Biochemist: The target is the bacterial CRISPR-associated endoribonuclease Cas2.

Target sequence: MRVLLFFDLPMETPKERYFYNRFRRSLLKEGFIMQQKSVYTKLALNSSSVNLIKSRIKKDLPPNGLVQVLVVTERQFSSVDTFIGEVHYSNLDSTDRLIIL

Starting minibinder: SKEELVERLAKEIRERFREVERAAREALRVKGKASERMINPYRFAQLLYSIFMNSARDFLNGLGEAEELVELNRNILELFEQVAEHFYEMARQ

Backbone model:
């Protein structure tokens, strides 16, 4: 099983940056790896491990922002296929493309 | 059929992403530029859509259950809805 964690946290004030950095550091200490900006993943061997991971995340939640968790199987998470067929989203595209076959 | 189910679910994800995209454009319009706070909607959608397509491929090949695919789809739609609301809330600030 794989635990996916997505977040979008405020960083405009010193207080917000403190909570952002604290949360990010807690994820890294818990063995999460950065999959991409604001997306962290951790391998979980079973449902008990998933519940423990969720409990630890809840202990260090920031006061504001969005934090989302999705649990998937390893087969569902297996390497993402990249397909040719790009669409440009100029105002929202920081360098990324959605590729669909 | 299996193919009809996969097509229907994939269409739901793409349609919900258009709402995420609209919400992100509204937030960008009001804020004037992307901030460190904004999740990149295209990378977010690409990752989740790829996870769905991996699961859909397994289902079509008899390696996964329909209910598992439907539940994954529902979870992805909920995540997209929450992200869209998040962007609309940013636009109101």
């Amino acid at each position: 099983m794989r635990v996916l964690l997505f977040f979008d946290l405020p960083m405009e004030t010193p207080k917000e940056r403190y909570f952002y950095n604290r949360f990010r550091r807690s994820l890294l200490k818990e063995g999460f790896i950065m999959q991409q900006k604001s997306v962290y993943t951790k391998l979980a061997l079973n449902s008990s491990s998933v519940n423990l991971i969720k409990s630890r995340i809840k202990k260090d939640l920031p006061p504001n922002g969005l934090v989302q968790v999705l649990v998937v199987t390893e087969r569902q998470f297996s390497s993402v296929d990249t397909f040719i067929g790009e669409v440009h989203y100029s105002n929202l595209d920081s360098t990324d493309r959605l590729i669909i076959l | 059929s299996k193919e009809e189910l996969v097509e229907r679910l994939a269409k739901e994800i793409r349609e919900r992403f258009r709402e995420v995209e609209r919400a992100a454009r509204e937030a960008l319009r009001v804020k004037g530029k992307a901030s460190e706070r904004m999740i990149n909607p295209y990378r977010f959608a690409q990752l989740l859509y790829s996870i769905f397509m991996n699961s859909a491929r397994d289902f079509l090949n008899g390696l996964g259950e329909a209910e598992e695919l439907v539940e994954l789809n529902r979870n992805i739609l909920e995540l997209f809805e929450q992200v869209a609301e998040h962007f609309y809330e940013m636009a109101r600030q």

Structural biologist: All structures and binding outcomes here come from computation, not measurement.

Biochemist: What happens with S55A+Q82P?

Structural biologist: The calculation disfavors it against the starting design, which stays our reference. The binder's Ser55 in helix 2 and Gln82 in helix 3 normally hydrogen-bond to target Gln76 and Gln68, respectively. Neither replacement can make those side-chain bonds, and proline may distort the helix. The mutant has no reliable placement.

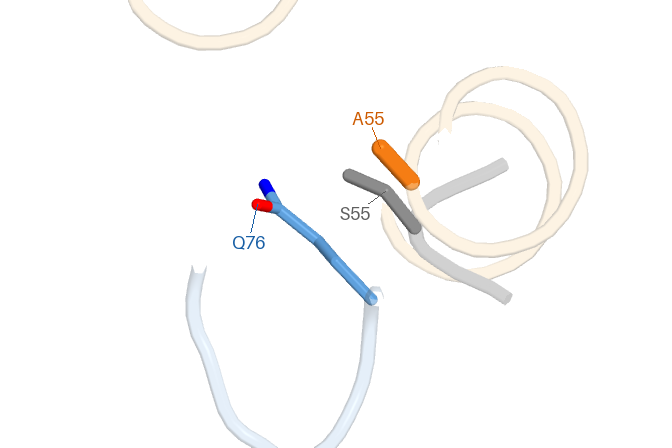
S55A beside target Gln76, with the old side chain gray, the new one orange and target residues blue. Only one of the repeated predictions is pictured each time, with dashes for its possible hydrogen bonds; the description keeps to bonds found in a majority of the models.

Biochemist: And Y42F+S50A?

Structural biologist: This pair is favored by the calculation and becomes the reference. Both swaps remove hydroxyls from helix 2. The ring at 42 moves from target Tyr89 to Leu98, while Ala50 gives up serine's contact with target Val80. Less polar side chains may suit this greasy surface, but the binder also shifts, obscuring either swap's contribution.

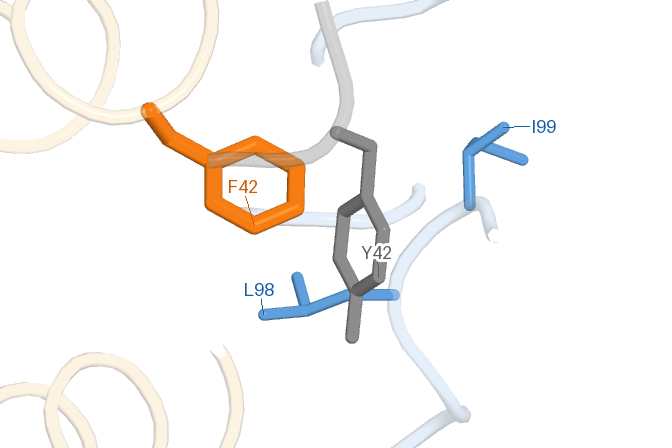
Y42F near target Leu98 and Ile99, with the old binder superimposed on the new pose.

Biochemist: How does L63K+Y88R fare?

Structural biologist: It is disfavored. In the binder's loop, Leu63 only grazes target Arg75, and lysine brings a positive charge close to that arginine, so repulsion is plausible. Position 88 in helix 3 makes no lasting contact with either side chain.

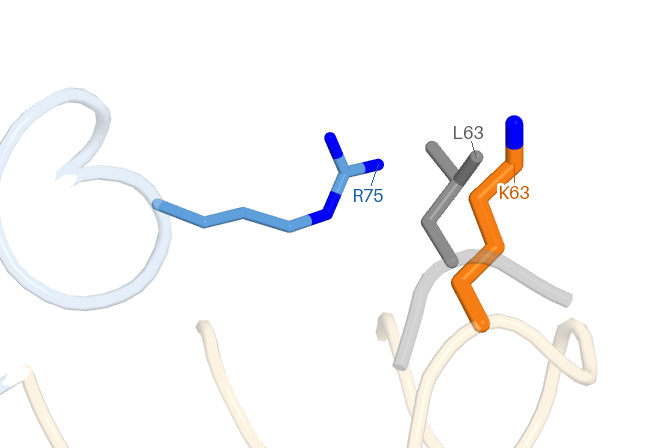
L63K beside target Arg75.

Biochemist: What about R25E+R43D?

Structural biologist: The calculation disfavors these charge reversals. Binder Arg43 lies against target Tyr89, whereas the shorter aspartate merely brushes target Gln36. Position 25 in helix 1 loses its faint contacts with the target's tail, and binder Pro41 leaves target Phe6 and Asp8. Lost packing may be the cost.

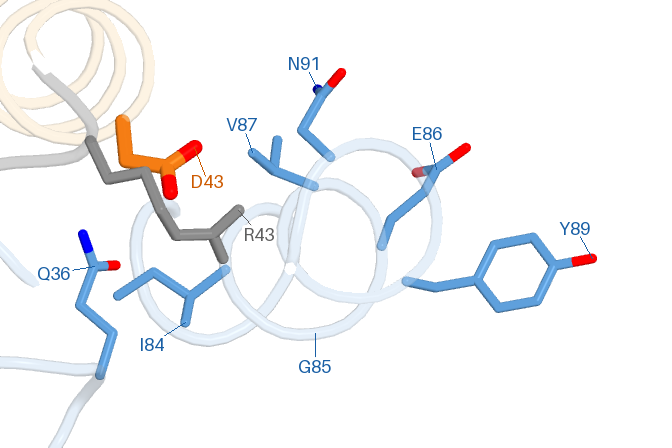
R43D among target residues including Gln36, Val87 and Tyr89.

Biochemist: Suppose we take E36Y+I51D.

Structural biologist: That mutant is strongly disfavored, with no dependable pose. In the reference, binder Glu36 just reaches target Lys37, and Ile51 rests on target Val80. Aspartate would put a charge against a hydrophobic patch, a likely penalty, though the tyrosine could also contribute.

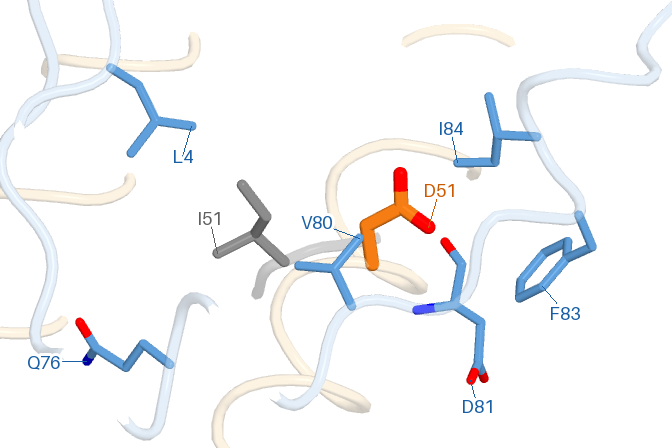
I51D near target Gln76, Val80 and Phe83, with the mutant overlaid on the earlier pose.

Biochemist: What does P41A+V83I do?

Structural biologist: The calculation strongly favors it, making it the new reference. Binder Ala41 keeps proline's contact with target Phe6 but leaves Asp8. In helix 3, Ile83 packs against target Gln68, which valine hardly reached. The binder resettles, bringing its Arg37 onto target Asp8 and its Gln46 and Leu47 onto target Phe83. Removing a helical proline and lengthening a hydrophobic side chain could both help.

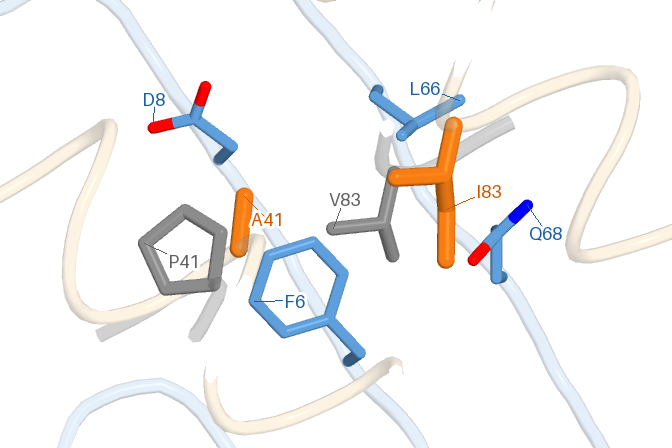
P41A+V83I with target Phe6, Asp8, Leu66 and Gln68.

Biochemist: And F44M+L63F?

Structural biologist: Strongly disfavored. Binder Phe44 sits on target Phe6 and Val39, and Leu63 now lies against target Arg75. Neither replacement holds a contact, and the salt bridge from binder Glu36 to target Lys37 disappears as the pose moves. Flexible methionine may be a poor substitute for a flat ring on these strands.

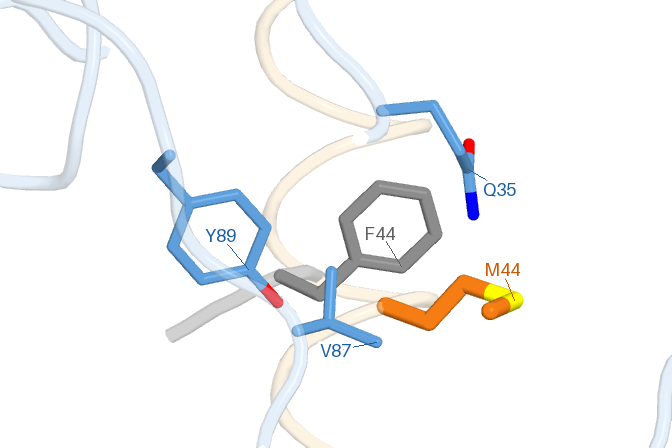
F44M with target Gln35, Val87 and Tyr89, the old binder superimposed on the new pose.

Biochemist: Where does A34P+E36S land?

Structural biologist: It is heavily disfavored by the calculation, and its docking is uncertain. Ala34, in the loop before helix 2, touches target Ile99 in the reference. Proline could constrain that loop, while serine cannot reproduce Glu36's salt bridge to target Lys37.

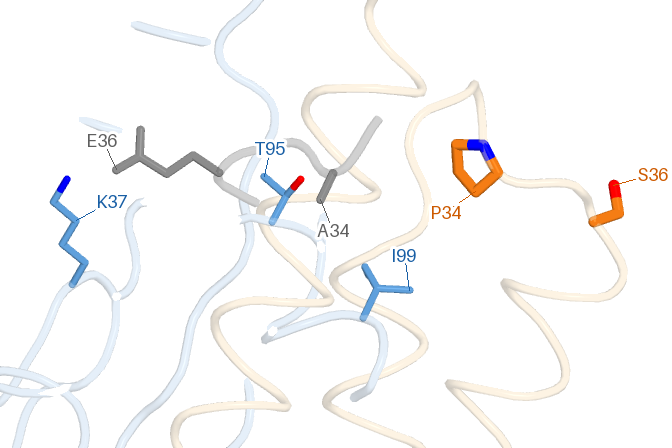
A34P+E36S near target Lys37 and Ile99, overlaid on the earlier pose.

Biochemist: How about F42N+S55L?

Structural biologist: The calculation strongly disfavors it and finds no convincing pose. Binder Phe42 leans on target Leu101, and asparagine offers much less hydrophobic surface. Ser55 only skims target Gln76, where leucine might crowd the interface. Either could be responsible.

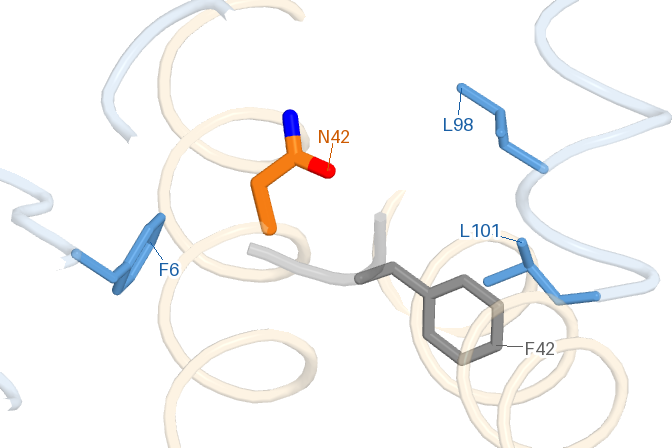
F42N near target Phe6, Leu98 and Leu101, overlaid on the earlier pose.

Biochemist: What comes of A50I+H86Y?

Structural biologist: This one is disfavored. Tyrosine preserves binder His86's hydrogen bond to target Asp8 and its packing on Asp8 and Leu66. Isoleucine, however, loses the contact that Ala50 makes with target Phe83. That suggests a small side chain fits better at 50, although the swaps aren't separated.

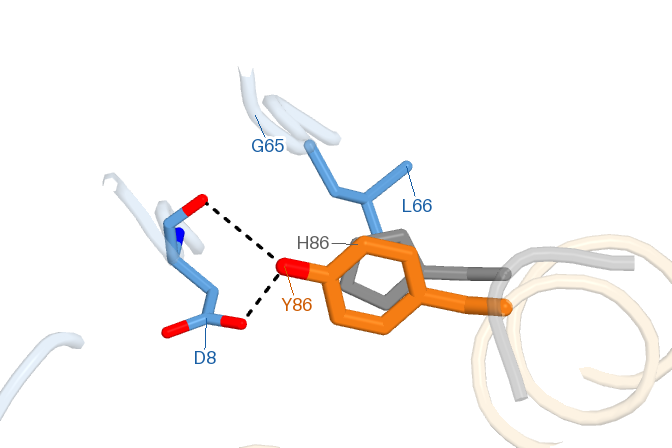
H86Y beside target Asp8, Gly65 and Leu66.

Biochemist: And A41L+G64D?

Structural biologist: The calculation rates it about even, so the reference stands. Leucine touches target Phe6 just as Ala41 does, suggesting there is room there. Asp64 in the binder's loop forms a salt bridge with target Arg75, which glycine scarcely contacted. Binder Phe42 meanwhile leaves target Leu101, so gains and losses may cancel.

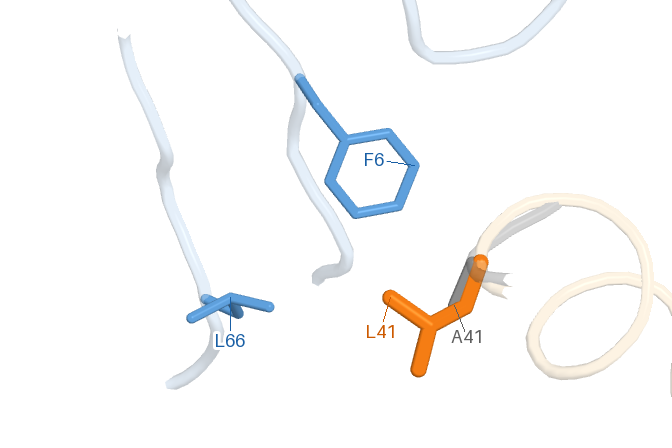
A41L near target Phe6 and Leu66.

Biochemist: What about I51L+N54K?

Structural biologist: It is neither favored nor disfavored. At binder position 51, leucine keeps isoleucine's contact with target Gln76 but loses Val80. Lys54 still lies against target Ser79, without asparagine's hydrogen bond. These particular contacts seem to have some slack.

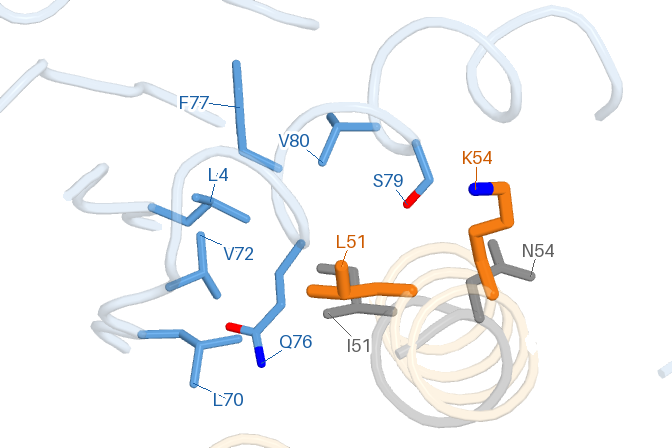
I51L+N54K with target residues including Gln76, Ser79 and Val80.

Biochemist: How does A34L+L72R turn out?

Structural biologist: The calculation disfavors it by a wide margin. In helix 3, Leu72 packs on target Leu70 and Gln76. Arginine keeps Leu70, reaches target Val72, and hydrogen-bonds to Gln76 and the Val71 backbone. But binder Leu34 loses alanine's contact with target Ile99, and the shifted binder gives up its Ala41 contact with target Phe6 and its Phe44 contact with Val39. The new bonds apparently cannot compensate.

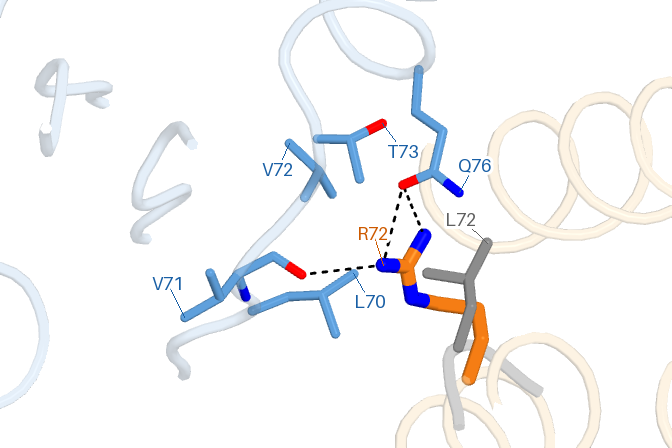
L72R beside target Leu70, Val71, Val72 and Gln76.

Biochemist: And E36D+I76K?

Structural biologist: Strongly disfavored, and the contacts don't really explain it. Binder Asp36 retains the salt bridge to target Lys37, while Lys76, like isoleucine, only grazes target Leu70. The pose shifts and binder Phe42 leaves target Leu101, but that loss also occurs in neutral mutants. Lysine might disturb the binder's own helix packing.

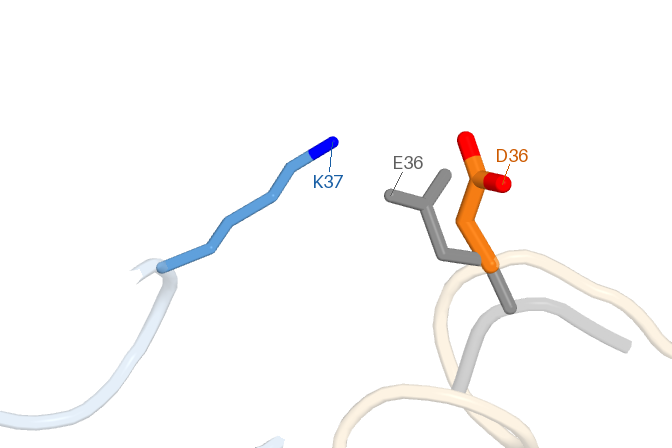
E36D beside target Lys37.

Biochemist: What happens with L28Q+Q46R?

Structural biologist: The calculation favors it, and both swaps enter the reference. In helix 1, Gln28 trades leucine's packing on target Ile99 for a hydrogen bond to the target's Leu98 backbone. Binder Arg46 keeps glutamine's contact with target Phe83 and extends to Leu101. Both may help secure the target's tail, where exposed backbone offers polar partners among hydrophobic side chains.

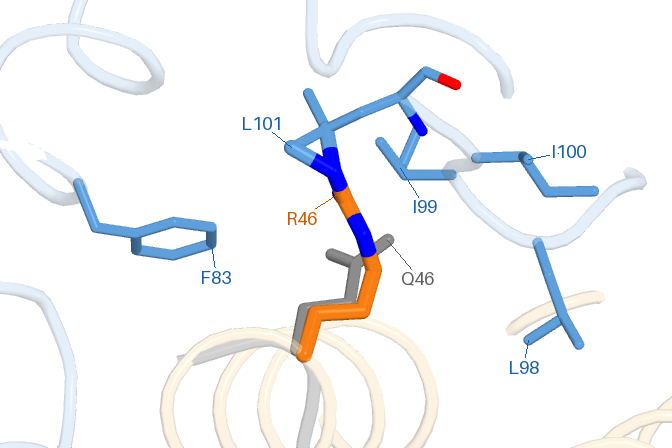
Q46R with target Phe83 and tail residues Leu98 to Leu101.

Biochemist: How about F42L+L79D?

Structural biologist: That pair is strongly disfavored. Binder Leu42 gains contact with target Leu98, where phenylalanine now has no stable partner. Asp79 preserves Leu79's packing and backbone hydrogen bond with target Gln68, but loses Leu70. Replacing hydrophobic cover on that strand with a charge is the likelier cause.

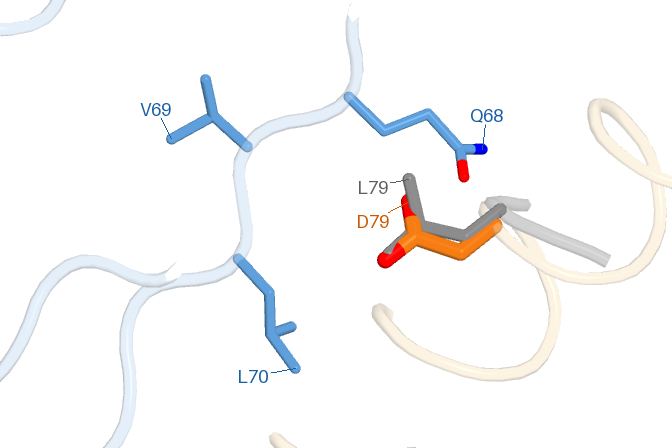
L79D against target Gln68, Val69 and Leu70.

Biochemist: And F44R+N54D?

Structural biologist: The calculation strongly disfavors it. Binder Arg44 still touches target Phe6 but loses phenylalanine's contact with Val39. Asp54 keeps asparagine's packing on target Ser79, adding a hydrogen bond there and a contact with target Phe83. Yet binder Ala41 and Leu47 slip off target Phe6 and Phe83, respectively. As with methionine, losing the ring at 44 may unseat helix 2.

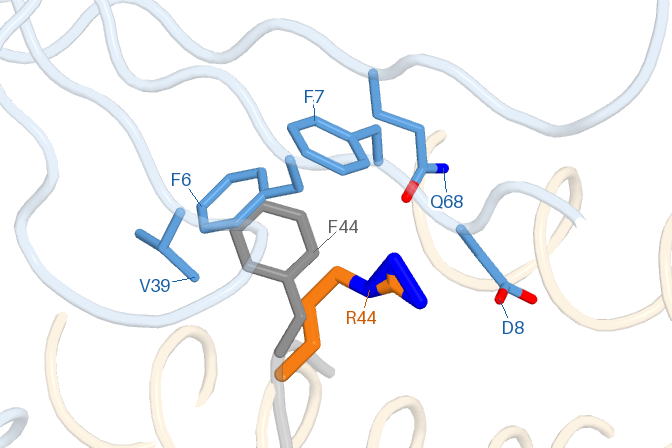
F44R near target Phe6, Asp8 and Val39.

Biochemist: What does R25E+V30A give?

Structural biologist: The calculation sees essentially no change, so the reference stays. In helix 1, position 25 exchanges glancing contacts with target Leu98 and Ile100 for one with Arg97, and position 30 has no persistent partner either way. The pose shifts, trading some hydrophobic packing for hydrogen bonds to target Ser38 and Gln36. This hints that R43D drove the earlier loss alongside R25E, though the reference differed then.

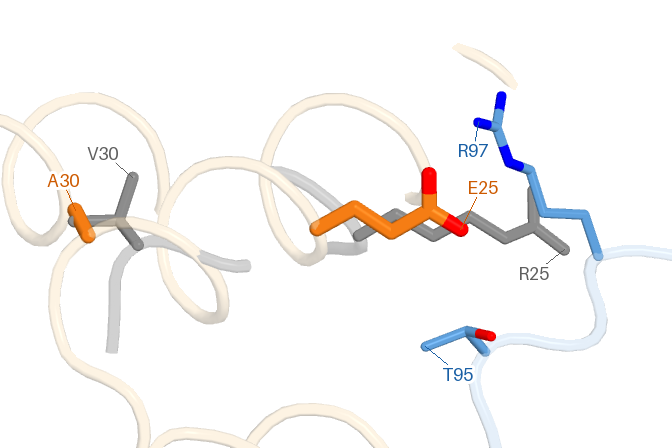
R25E+V30A with target Thr95 and Arg97, the old binder superimposed on the new pose.

Biochemist: Which design is best overall?

Structural biologist: The one carrying Y42F+S50A, P41A+V83I and L28Q+Q46R. The calculation strongly favors it over the start and predicts its interface confidently.

Its sequence: SKEELVERLAKEIRERFREVERAAREAQRVKGKASERMINAFRFARLLYAIFMNSARDFLNGLGEAEELVELNRNILELFEQIAEHFYEMARQ

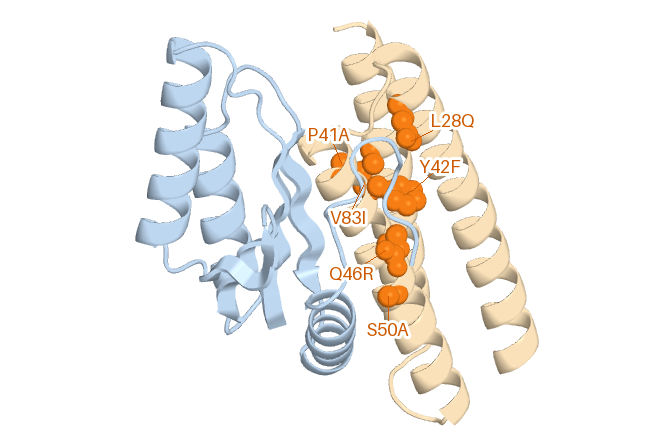
The final complex, with the target pale blue, the binder pale orange and changed side chains as orange spheres.

Biochemist: So what does this target want from a binder?

Structural biologist: The predictions favor a hydrophobic face on helix 2, with the caveat that every swap came paired. That means an aromatic Phe44 on target Phe6 and Val39, alanine or leucine at 41, and Leu47, a small Ala50 and an aliphatic residue at 51 around target Val80 and Phe83. Phenylalanine is the best-supported choice at 42, despite its variable contacts.

On helix 3, they favor aliphatic Leu72, Leu79 and Ile83 over target Leu70 and Gln68, with Gln82 hydrogen-bonding to Gln68 and His86 to target Asp8. Around the edges, binder Glu36 and Arg37 pair with target Lys37 and Asp8, while a polar Gln28 and a long Arg46 hold the target's tail.

They argue against charges at binder positions 44, 51 and 79, a positive charge facing target Arg75, proline at 82, and replacing Ala34 or Glu36. Extra hydrogen bonds or salt bridges bring no predicted gain in these mutants when hydrophobic packing is lost along the way.